Biochemist: Our target is a flowering-plant thioredoxin: MGANFSMVESESGPSRVVIDFSATWCGPCQFIEPTFKELSSKYTNVDFVKIDVDELEAVAQEFAVEAMPTFIFVKKGKVVDKVVGARKDELQTKIEKHRT

The starting binder is a nanobody, numbered sequentially along its chain: QVQLQESGGGLVQAGGSLRLSCAASGTTFGIHIMGWYRQAPGKERELVAGILSRSLLLYADSVKSRFTISRDNAKNTVYLQMNSLKPEDTAVYYCAAAGANFGSKAYWGQGTQVTVSS

Predicted complex (target, then binder):
């Protein structure tokens, strides 16, 4: 998975990243968007990024995104977890799990 | 509206170096993702390097260790330092930017030609 690309940790930012792979036509993505924004304000030591899969298709393919929304958790430059679907409680639980 | 302007391309011999620049202008507030793609004749556009967040950079394996992406947020400019260039790096290089708002479209530059002669 992601074999054609390497992730590199920048020294100047948070070492934890949550990537929200989303699409504008995706109802569940819009449903969870307020929660994603709220979590980004709460966990300021985690970098939250949203990627539109139709606009940045190559990036979505590298992370093997097959359904929207998909949340990819990156810790120190490595994928450590994911959440598939608009699962608010699971999203927050995994942020807590990986933020330390 | 965001406009992206690439510069720094040109003709270089194999083993040489080039530094590409991409300046973003217009309503650039909230642009979080910037990167470089390339397209060689007869091929699809492929991702070369990207800054996905403050802490996460992404490189195609074919350019890893030879290319370095960096960003100057004060100038809204992203750079691609290309070292040890090979003829297979010959392509039009495009800057892309995204992430201004949830659901935002990506913005693309017009491209800059890089030609690596053997």
């Amino acid at each position: 998975m992601g074999a054609n690309f390497s992730m590199v940790e920048s020294e100047s930012g948070p070492s934890r990243v949550v990537i929200d792979f989303s699409a504008t036509w995706c109802g569940p993505c819009q449903f969870i968007e307020p929660t994603f924004k709220e979590l980004s304000s709460k966990y300021t030591n985690v970098d939250f990024v949203k990627i539109d899969v139709d606009e940045l298709e190559a990036v979505a393919q590298e992370f093997a995104v097959e359904a929207m929304p998909t949340f990819i958790f990156v810790k120190k430059g490595k994928v450590v977890d994911k959440v598939v679907g608009a699962r608010k409680d699971e999203l927050q639980t995994k942020i807590e799990k990986h933020r330390t | 509206q965001v406009q992206l302007q690439e510069s720094g391309g040109g003709l270089v011999q194999a083993g040489g170096s080039l530094r590409l620049s991409c300046a973003a202008s217009g309503t650039t507030f909230g642009i979080h993702i910037m990167g470089w793609y390339r397209q060689a004749p007869g091929k699809e556009r492929e991702l070369v390097a990207g800054i996905l967040s403050r802490s996460l950079l992404l490189y195609a394996d074919s350019v890893k260790s030879r290319f370095t992406i960096s960003r100057d947020n004060a100038k809204n400019t992203v750079y691609l330092q290309m070292n040890s260039l090979k003829p297979e790096d010959t392509a039009v290089y495009y800057c892309a930017a995204a992430g201004a708002n949830f659901g935002s479209k990506a913005y693309w530059g017009q491209g800059t030609q890089v030609t690596v002669s053997s």

Where does it sit?

Structural biologist: Every structure and outcome here is a computed prediction, with no assay behind it. The binder's CDR2 pairs with the target strand running from Phe5 to Ser10. CDR1 and CDR2 cover a hydrophobic patch around target Val49, Ile51 and Phe63, while CDR3 reaches the helix bearing target Phe36.

Biochemist: The first trial mutates the binder with p.Leu58Pro, p.Tyr59His and p.Phe102Tyr. Leu58 touches target Phe5 and Met7, Tyr59 pairs with target Ser6, and Phe102 lies against that helix. Would this outcompete the start?

Structural biologist: No, it is predicted to lose badly, with no reliable pose. Proline may disrupt strand pairing, though its effect isn't isolated.

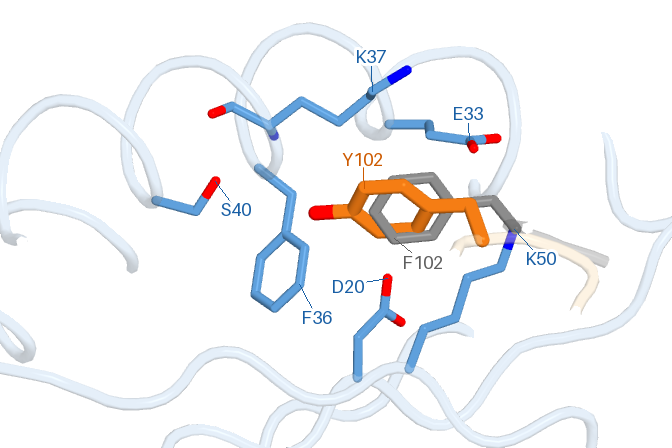
Binder p.Phe102Tyr near target Glu33, Phe36 and Lys37, with the old side chain gray, the new orange and target residues blue. Dashes in these pictures mark polar contacts in a single prediction; the text goes by what most predictions agree on, which may be fewer bonds.

Biochemist: How would p.Leu57Phe, p.Leu58Asp and p.Phe102Met change engagement? Leu57 pairs with target Val8.

Structural biologist: Predicted engagement weakens greatly, and the pose is uncertain. Aspartate probably suits the greasy target Phe5 and Met7 poorly.

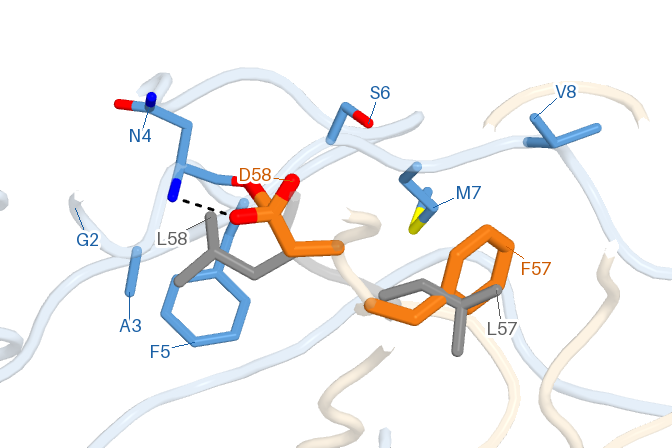
Binder p.Leu58Asp and p.Leu57Phe near target Phe5, Met7 and Val8.

Biochemist: Would p.Tyr59Arg and p.Phe102Ser, removing rings from target Val8 and the helix, improve our hit?

Structural biologist: No, it's a lateral change in the predictions. Arg59 loses its backbone pairing and Ser102 keeps only target Lys50. New hydrogen bonds elsewhere, to target Asp47 and Asp52, may compensate.

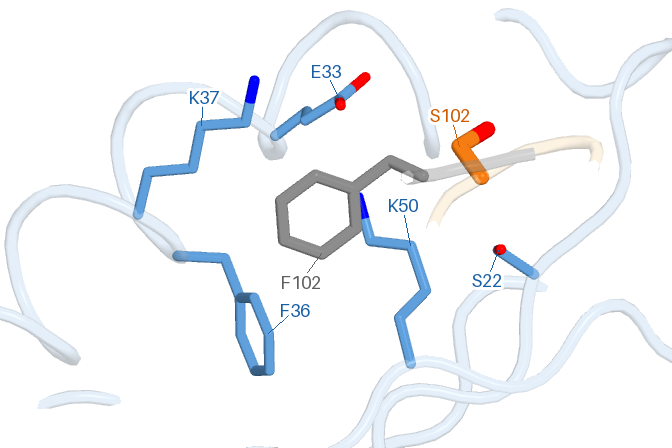
Binder p.Phe102Ser near target Phe36, Lys37 and Lys50.

Biochemist: Would p.Leu52Phe with p.Ala106Thr outcompete the incumbent, still our starting design? Leu52 touches target Val59 and Phe63; Ala106's backbone bonds to target Glu55.

Structural biologist: No, it is expected to lose heavily, without a clear pose. Either larger side chain might crowd its site.

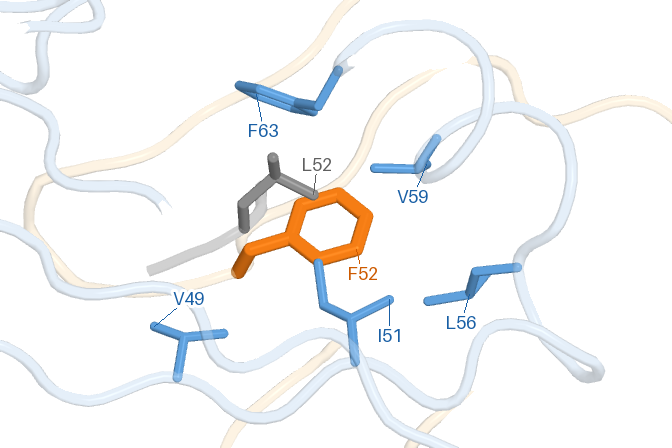
Binder p.Leu52Phe near target Val49, Val59 and Phe63.

Biochemist: How would p.Asn101Asp and p.Ser104Gly affect engagement? Asn101 has no stable contact, and Ser104 grazes target Asp52 and Glu55.

Structural biologist: They strengthen predicted engagement and are carried forward. Neither gains contacts, and binder Ser53 trades its hydrogen bond to target Asp47 for packing against Val17. The contacts don't explain the gain.

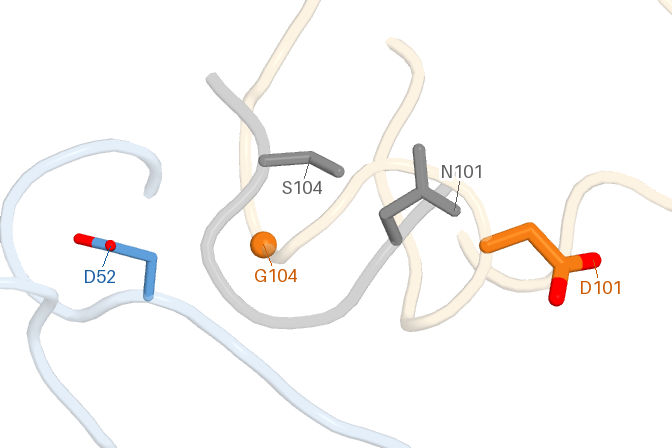
Binder p.Ser104Gly and p.Asn101Asp with target Asp52.

Biochemist: Would adding p.Leu52Phe and p.Leu56Arg improve our hit? Leu52 meets the hydrophobic patch, and binder Leu56 touches target Met7 and Val74.

Structural biologist: No, it's a large predicted setback, with no dependable pose. Burying arginine is probably costly, and phenylalanine is again suspect.

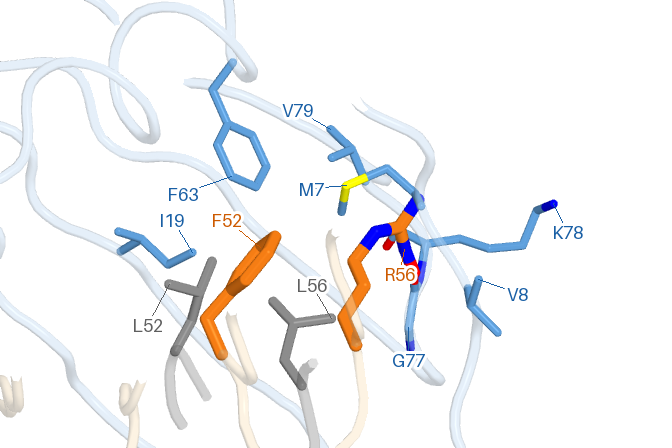
Binder p.Leu56Arg and p.Leu52Phe near target Met7, Ile19 and Phe63.

Biochemist: Would p.Tyr59Asp with p.Ala100Asp beat the incumbent? Tyr59 contacts target Ser6 and Val8; Ala100 brushes target Lys50.

Structural biologist: No, it is predicted to lose. Asp100 adds no contact. Asp59 now pairs with target Asn4, and binder Ser55 with target Val8 instead of Ser10, suggesting that the strand slips by two residues.

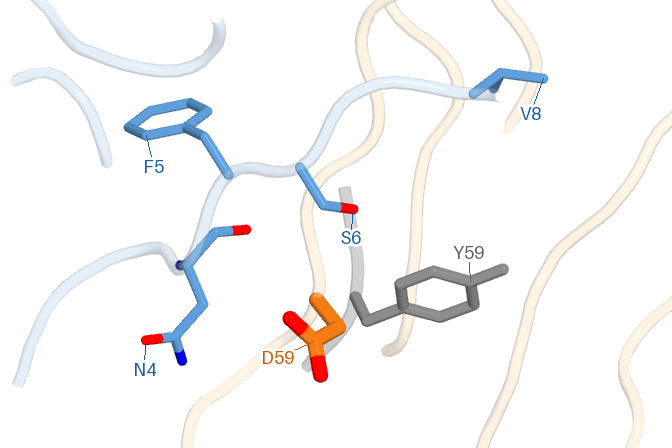
Binder p.Tyr59Asp near target Asn4, Ser6 and Val8.

Biochemist: What would p.Arg54Gly and p.Ser55Tyr do to engagement? Arg54 forms a salt bridge with target Asp47; Ser55 hydrogen-bonds to the backbones of target Ser10 and Pro14.

Structural biologist: Modelled engagement falls sharply. Those bonds disappear, and Tyr55 rests against target Ser15. The ring may be too big for this loop.

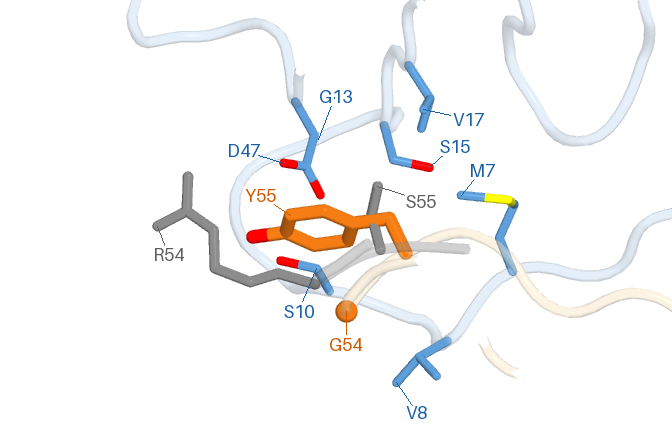
Binder p.Ser55Tyr and p.Arg54Gly near target Ser10, Ser15 and Asp47.

Biochemist: Would p.Arg54Gly with p.Gly104Arg be an improvement? That removes the bridging arginine again, while Gly104 only skims target Asp52 and Glu55.

Structural biologist: No, a predicted setback. Gly54 keeps backbone bonds to target Ser10 and Ser12, and Arg104 makes little contact. Losing the salt bridge is a plausible cause.

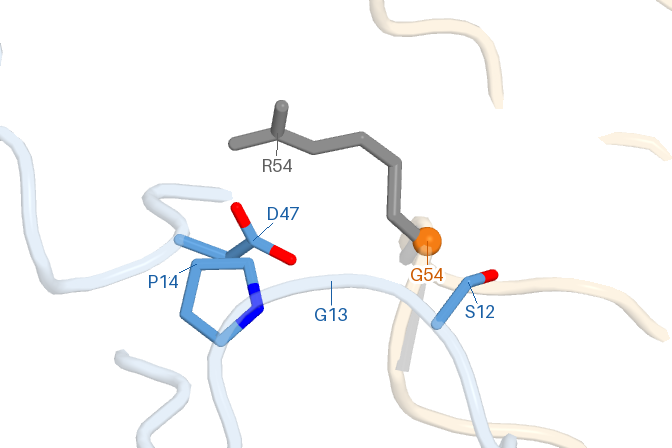
Binder p.Arg54Gly near target Pro14 and Asp47.

Biochemist: Would p.Ile33Glu with p.Ser55Lys outcompete the incumbent? Ile33 covers target Val49, Ile51 and Leu56, and Ser55 holds the target's Pro14 loop.

Structural biologist: No, it is computed to fall far behind. Glu33 retains only target Val49, and Lys55 loses the bond to target Pro14. Charge on the hydrophobic patch and bulk at the loop could both hurt.

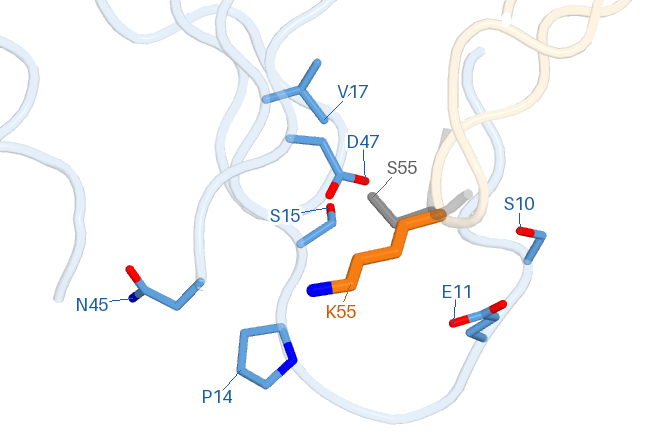
Binder p.Ser55Lys near target Ser10, Pro14 and Ser15.

Biochemist: How would p.Arg54Ser and p.Ser55Gly change engagement? Both shrink side chains that hold target Asp47 or Pro14.

Structural biologist: They greatly weaken it in the model, leaving no trustworthy pose. Smallness alone seems insufficient: the charge and the hydroxyl at their original positions may matter.

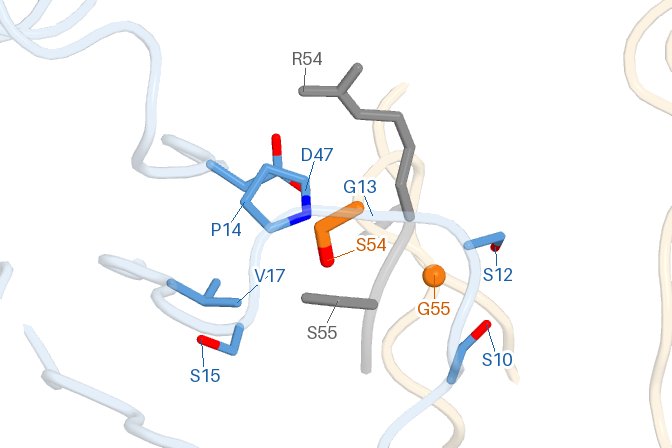
Binder p.Ser55Gly and p.Arg54Ser, laid onto the earlier design's pose, near target Pro14 and Asp47.

Biochemist: Would p.Ser55Ala, p.Leu57Tyr and p.Leu58Phe improve our hit? The old residues follow the target from Phe5 to Pro14.

Structural biologist: No, the prediction is a setback. Ala55 moves to target Met7, Tyr57 pairs with target Ser6 instead of Val8, and Phe58 touches target Asn4, Phe5 and Glu62. The strand apparently slips again.

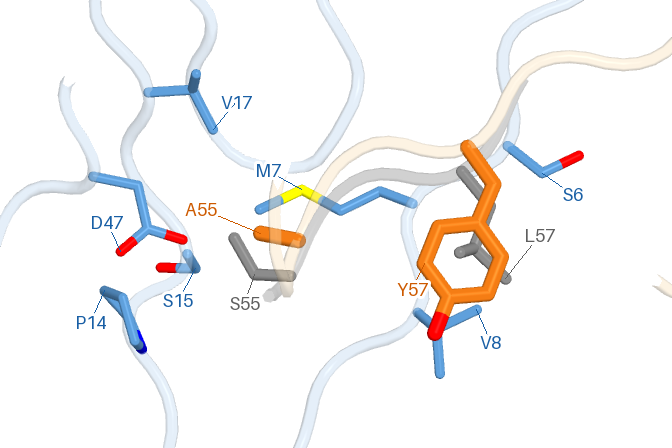
Binder p.Ser55Ala and p.Leu57Tyr near target Ser6, Met7 and Val8.

Biochemist: Would p.His32Gln with p.Gly104Ser outcompete the incumbent? His32 has no lasting contact, and Gly104 hardly reaches target Asp52.

Structural biologist: Yes, it is predicted to, and both are kept. Gln32 hydrogen-bonds to the backbone of target Phe48, and Ser104 to target Asp52. Either bond could help, although the same serine made only glancing contact in the starting design.

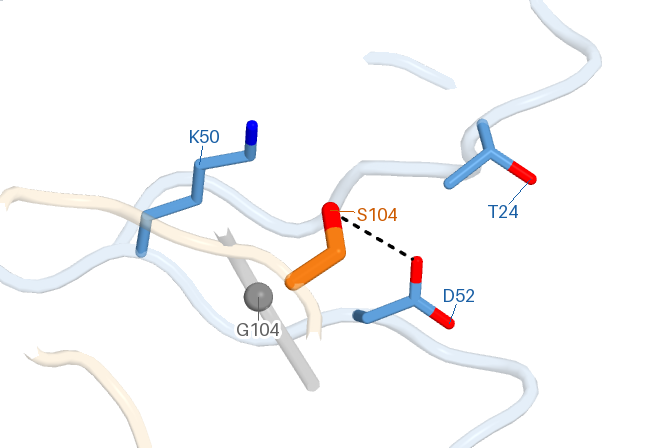
Binder p.Gly104Ser near target Thr24, Lys50 and Asp52.

Biochemist: How would p.Ile33Val, p.Leu52Ile and p.Ser53Gly alter engagement? Ile33 and Leu52 cover the hydrophobic patch; Ser53 touches target Val17 and Asp47.

Structural biologist: Predicted engagement strengthens, making this the incumbent. Val33 keeps target Ile51 and Leu56, Ile52 reaches target Ile19, Val49 and Phe63, and Gly53 makes scant contact. The reshaped, still nonpolar surface may fit better, but no single mutation can take the credit.

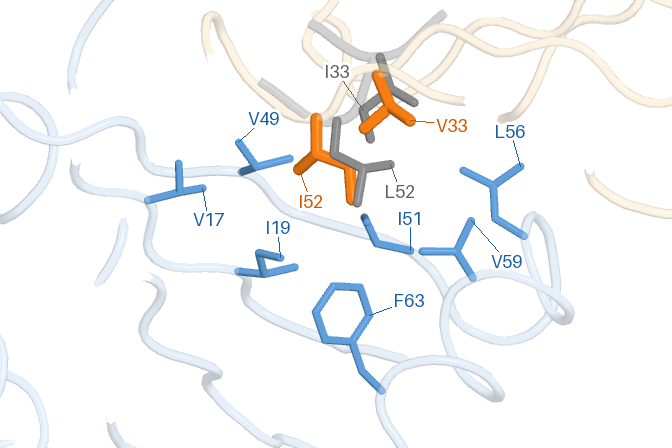
Binder p.Leu52Ile and p.Ile33Val near target Ile19, Val49, Ile51 and Phe63.

Biochemist: Would swapping in p.Ser55Leu, p.Leu57Met and p.Ala106Asn help? Ser55 bonds to target Pro14, Leu57 to target Val8, and Ala106 to target Glu55.

Structural biologist: No, it's a major computed setback. Met57 preserves leucine's contacts, and Asn106 still bonds to target Glu55 but leaves target Leu56. Leu55 lacks a hydroxyl for target Pro14, a likely contributor.

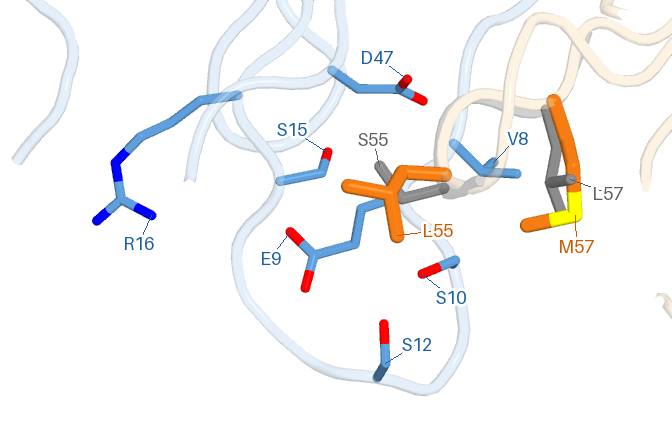
Binder p.Ser55Leu and p.Leu57Met near target Val8, Ser10 and Ser15.

Biochemist: Would p.Gln32Trp with p.Leu57Arg beat the incumbent? Gln32 bonds to target Phe48, and Leu57 lies against target Val8 and Ser10.

Structural biologist: No, it is expected to lose. Trp32 touches target Asp47 and Val49 without that bond, while Arg57 keeps backbone pairing but loses packing. Either loss could be responsible.

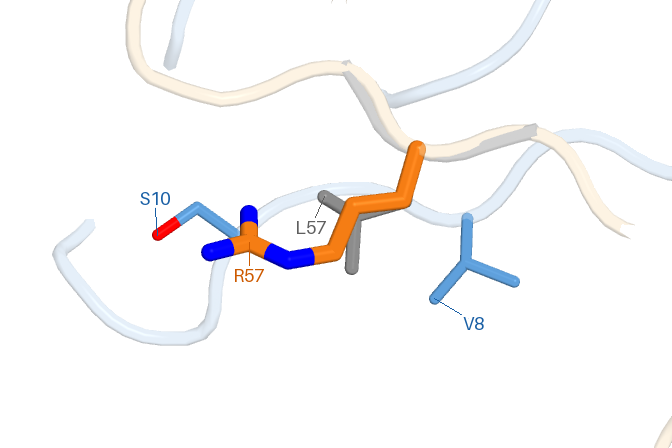
Binder p.Leu57Arg near target Val8 and Ser10.

Biochemist: Which design is best overall?

Structural biologist: The one carrying p.His32Gln, p.Ile33Val, p.Leu52Ile, p.Ser53Gly and p.Asn101Asp, predicted to be far better than the start: QVQLQESGGGLVQAGGSLRLSCAASGTTFGIQVMGWYRQAPGKERELVAGIIGRSLLLYADSVKSRFTISRDNAKNTVYLQMNSLKPEDTAVYYCAAAGADFGSKAYWGQGTQVTVSS

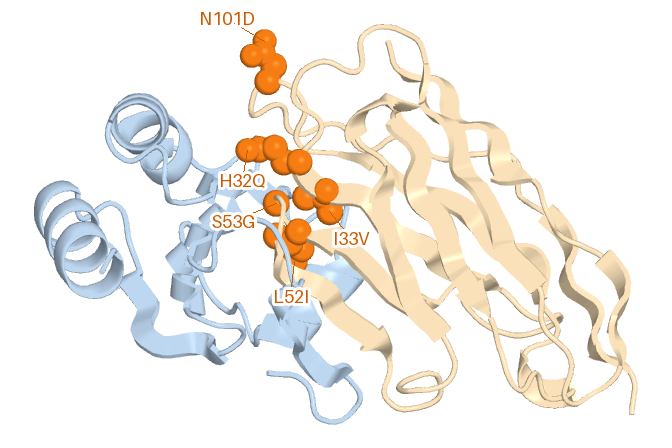
The final complex, with the target pale blue, the binder pale orange and side chains that differ from the start as orange spheres.

Biochemist: So what does this target want?

Structural biologist: The predictions favor a CDR2 strand held in register, with binder residues 55, 57, 59 and framework Asp61 pairing with target Ser10, Val8, Ser6 and Asn4. They favor moderate aliphatic side chains too: binder Val33 and Ile52 on the hydrophobic patch, and leucines at 56 to 58.

Around that core, they favor binder Arg54 opposite target Asp47, Ser55 at the target's Pro14 loop, and hydrogen-bonding side chains at binder 32 and 104. Every variant replacing Arg54 or Ser55 fares worse, though always alongside other mutations, whereas binder Phe102 appears more negotiable. The predictions argue against charge on the hydrophobic contacts, proline in the strand, and extra bulk at binder 52 or 55.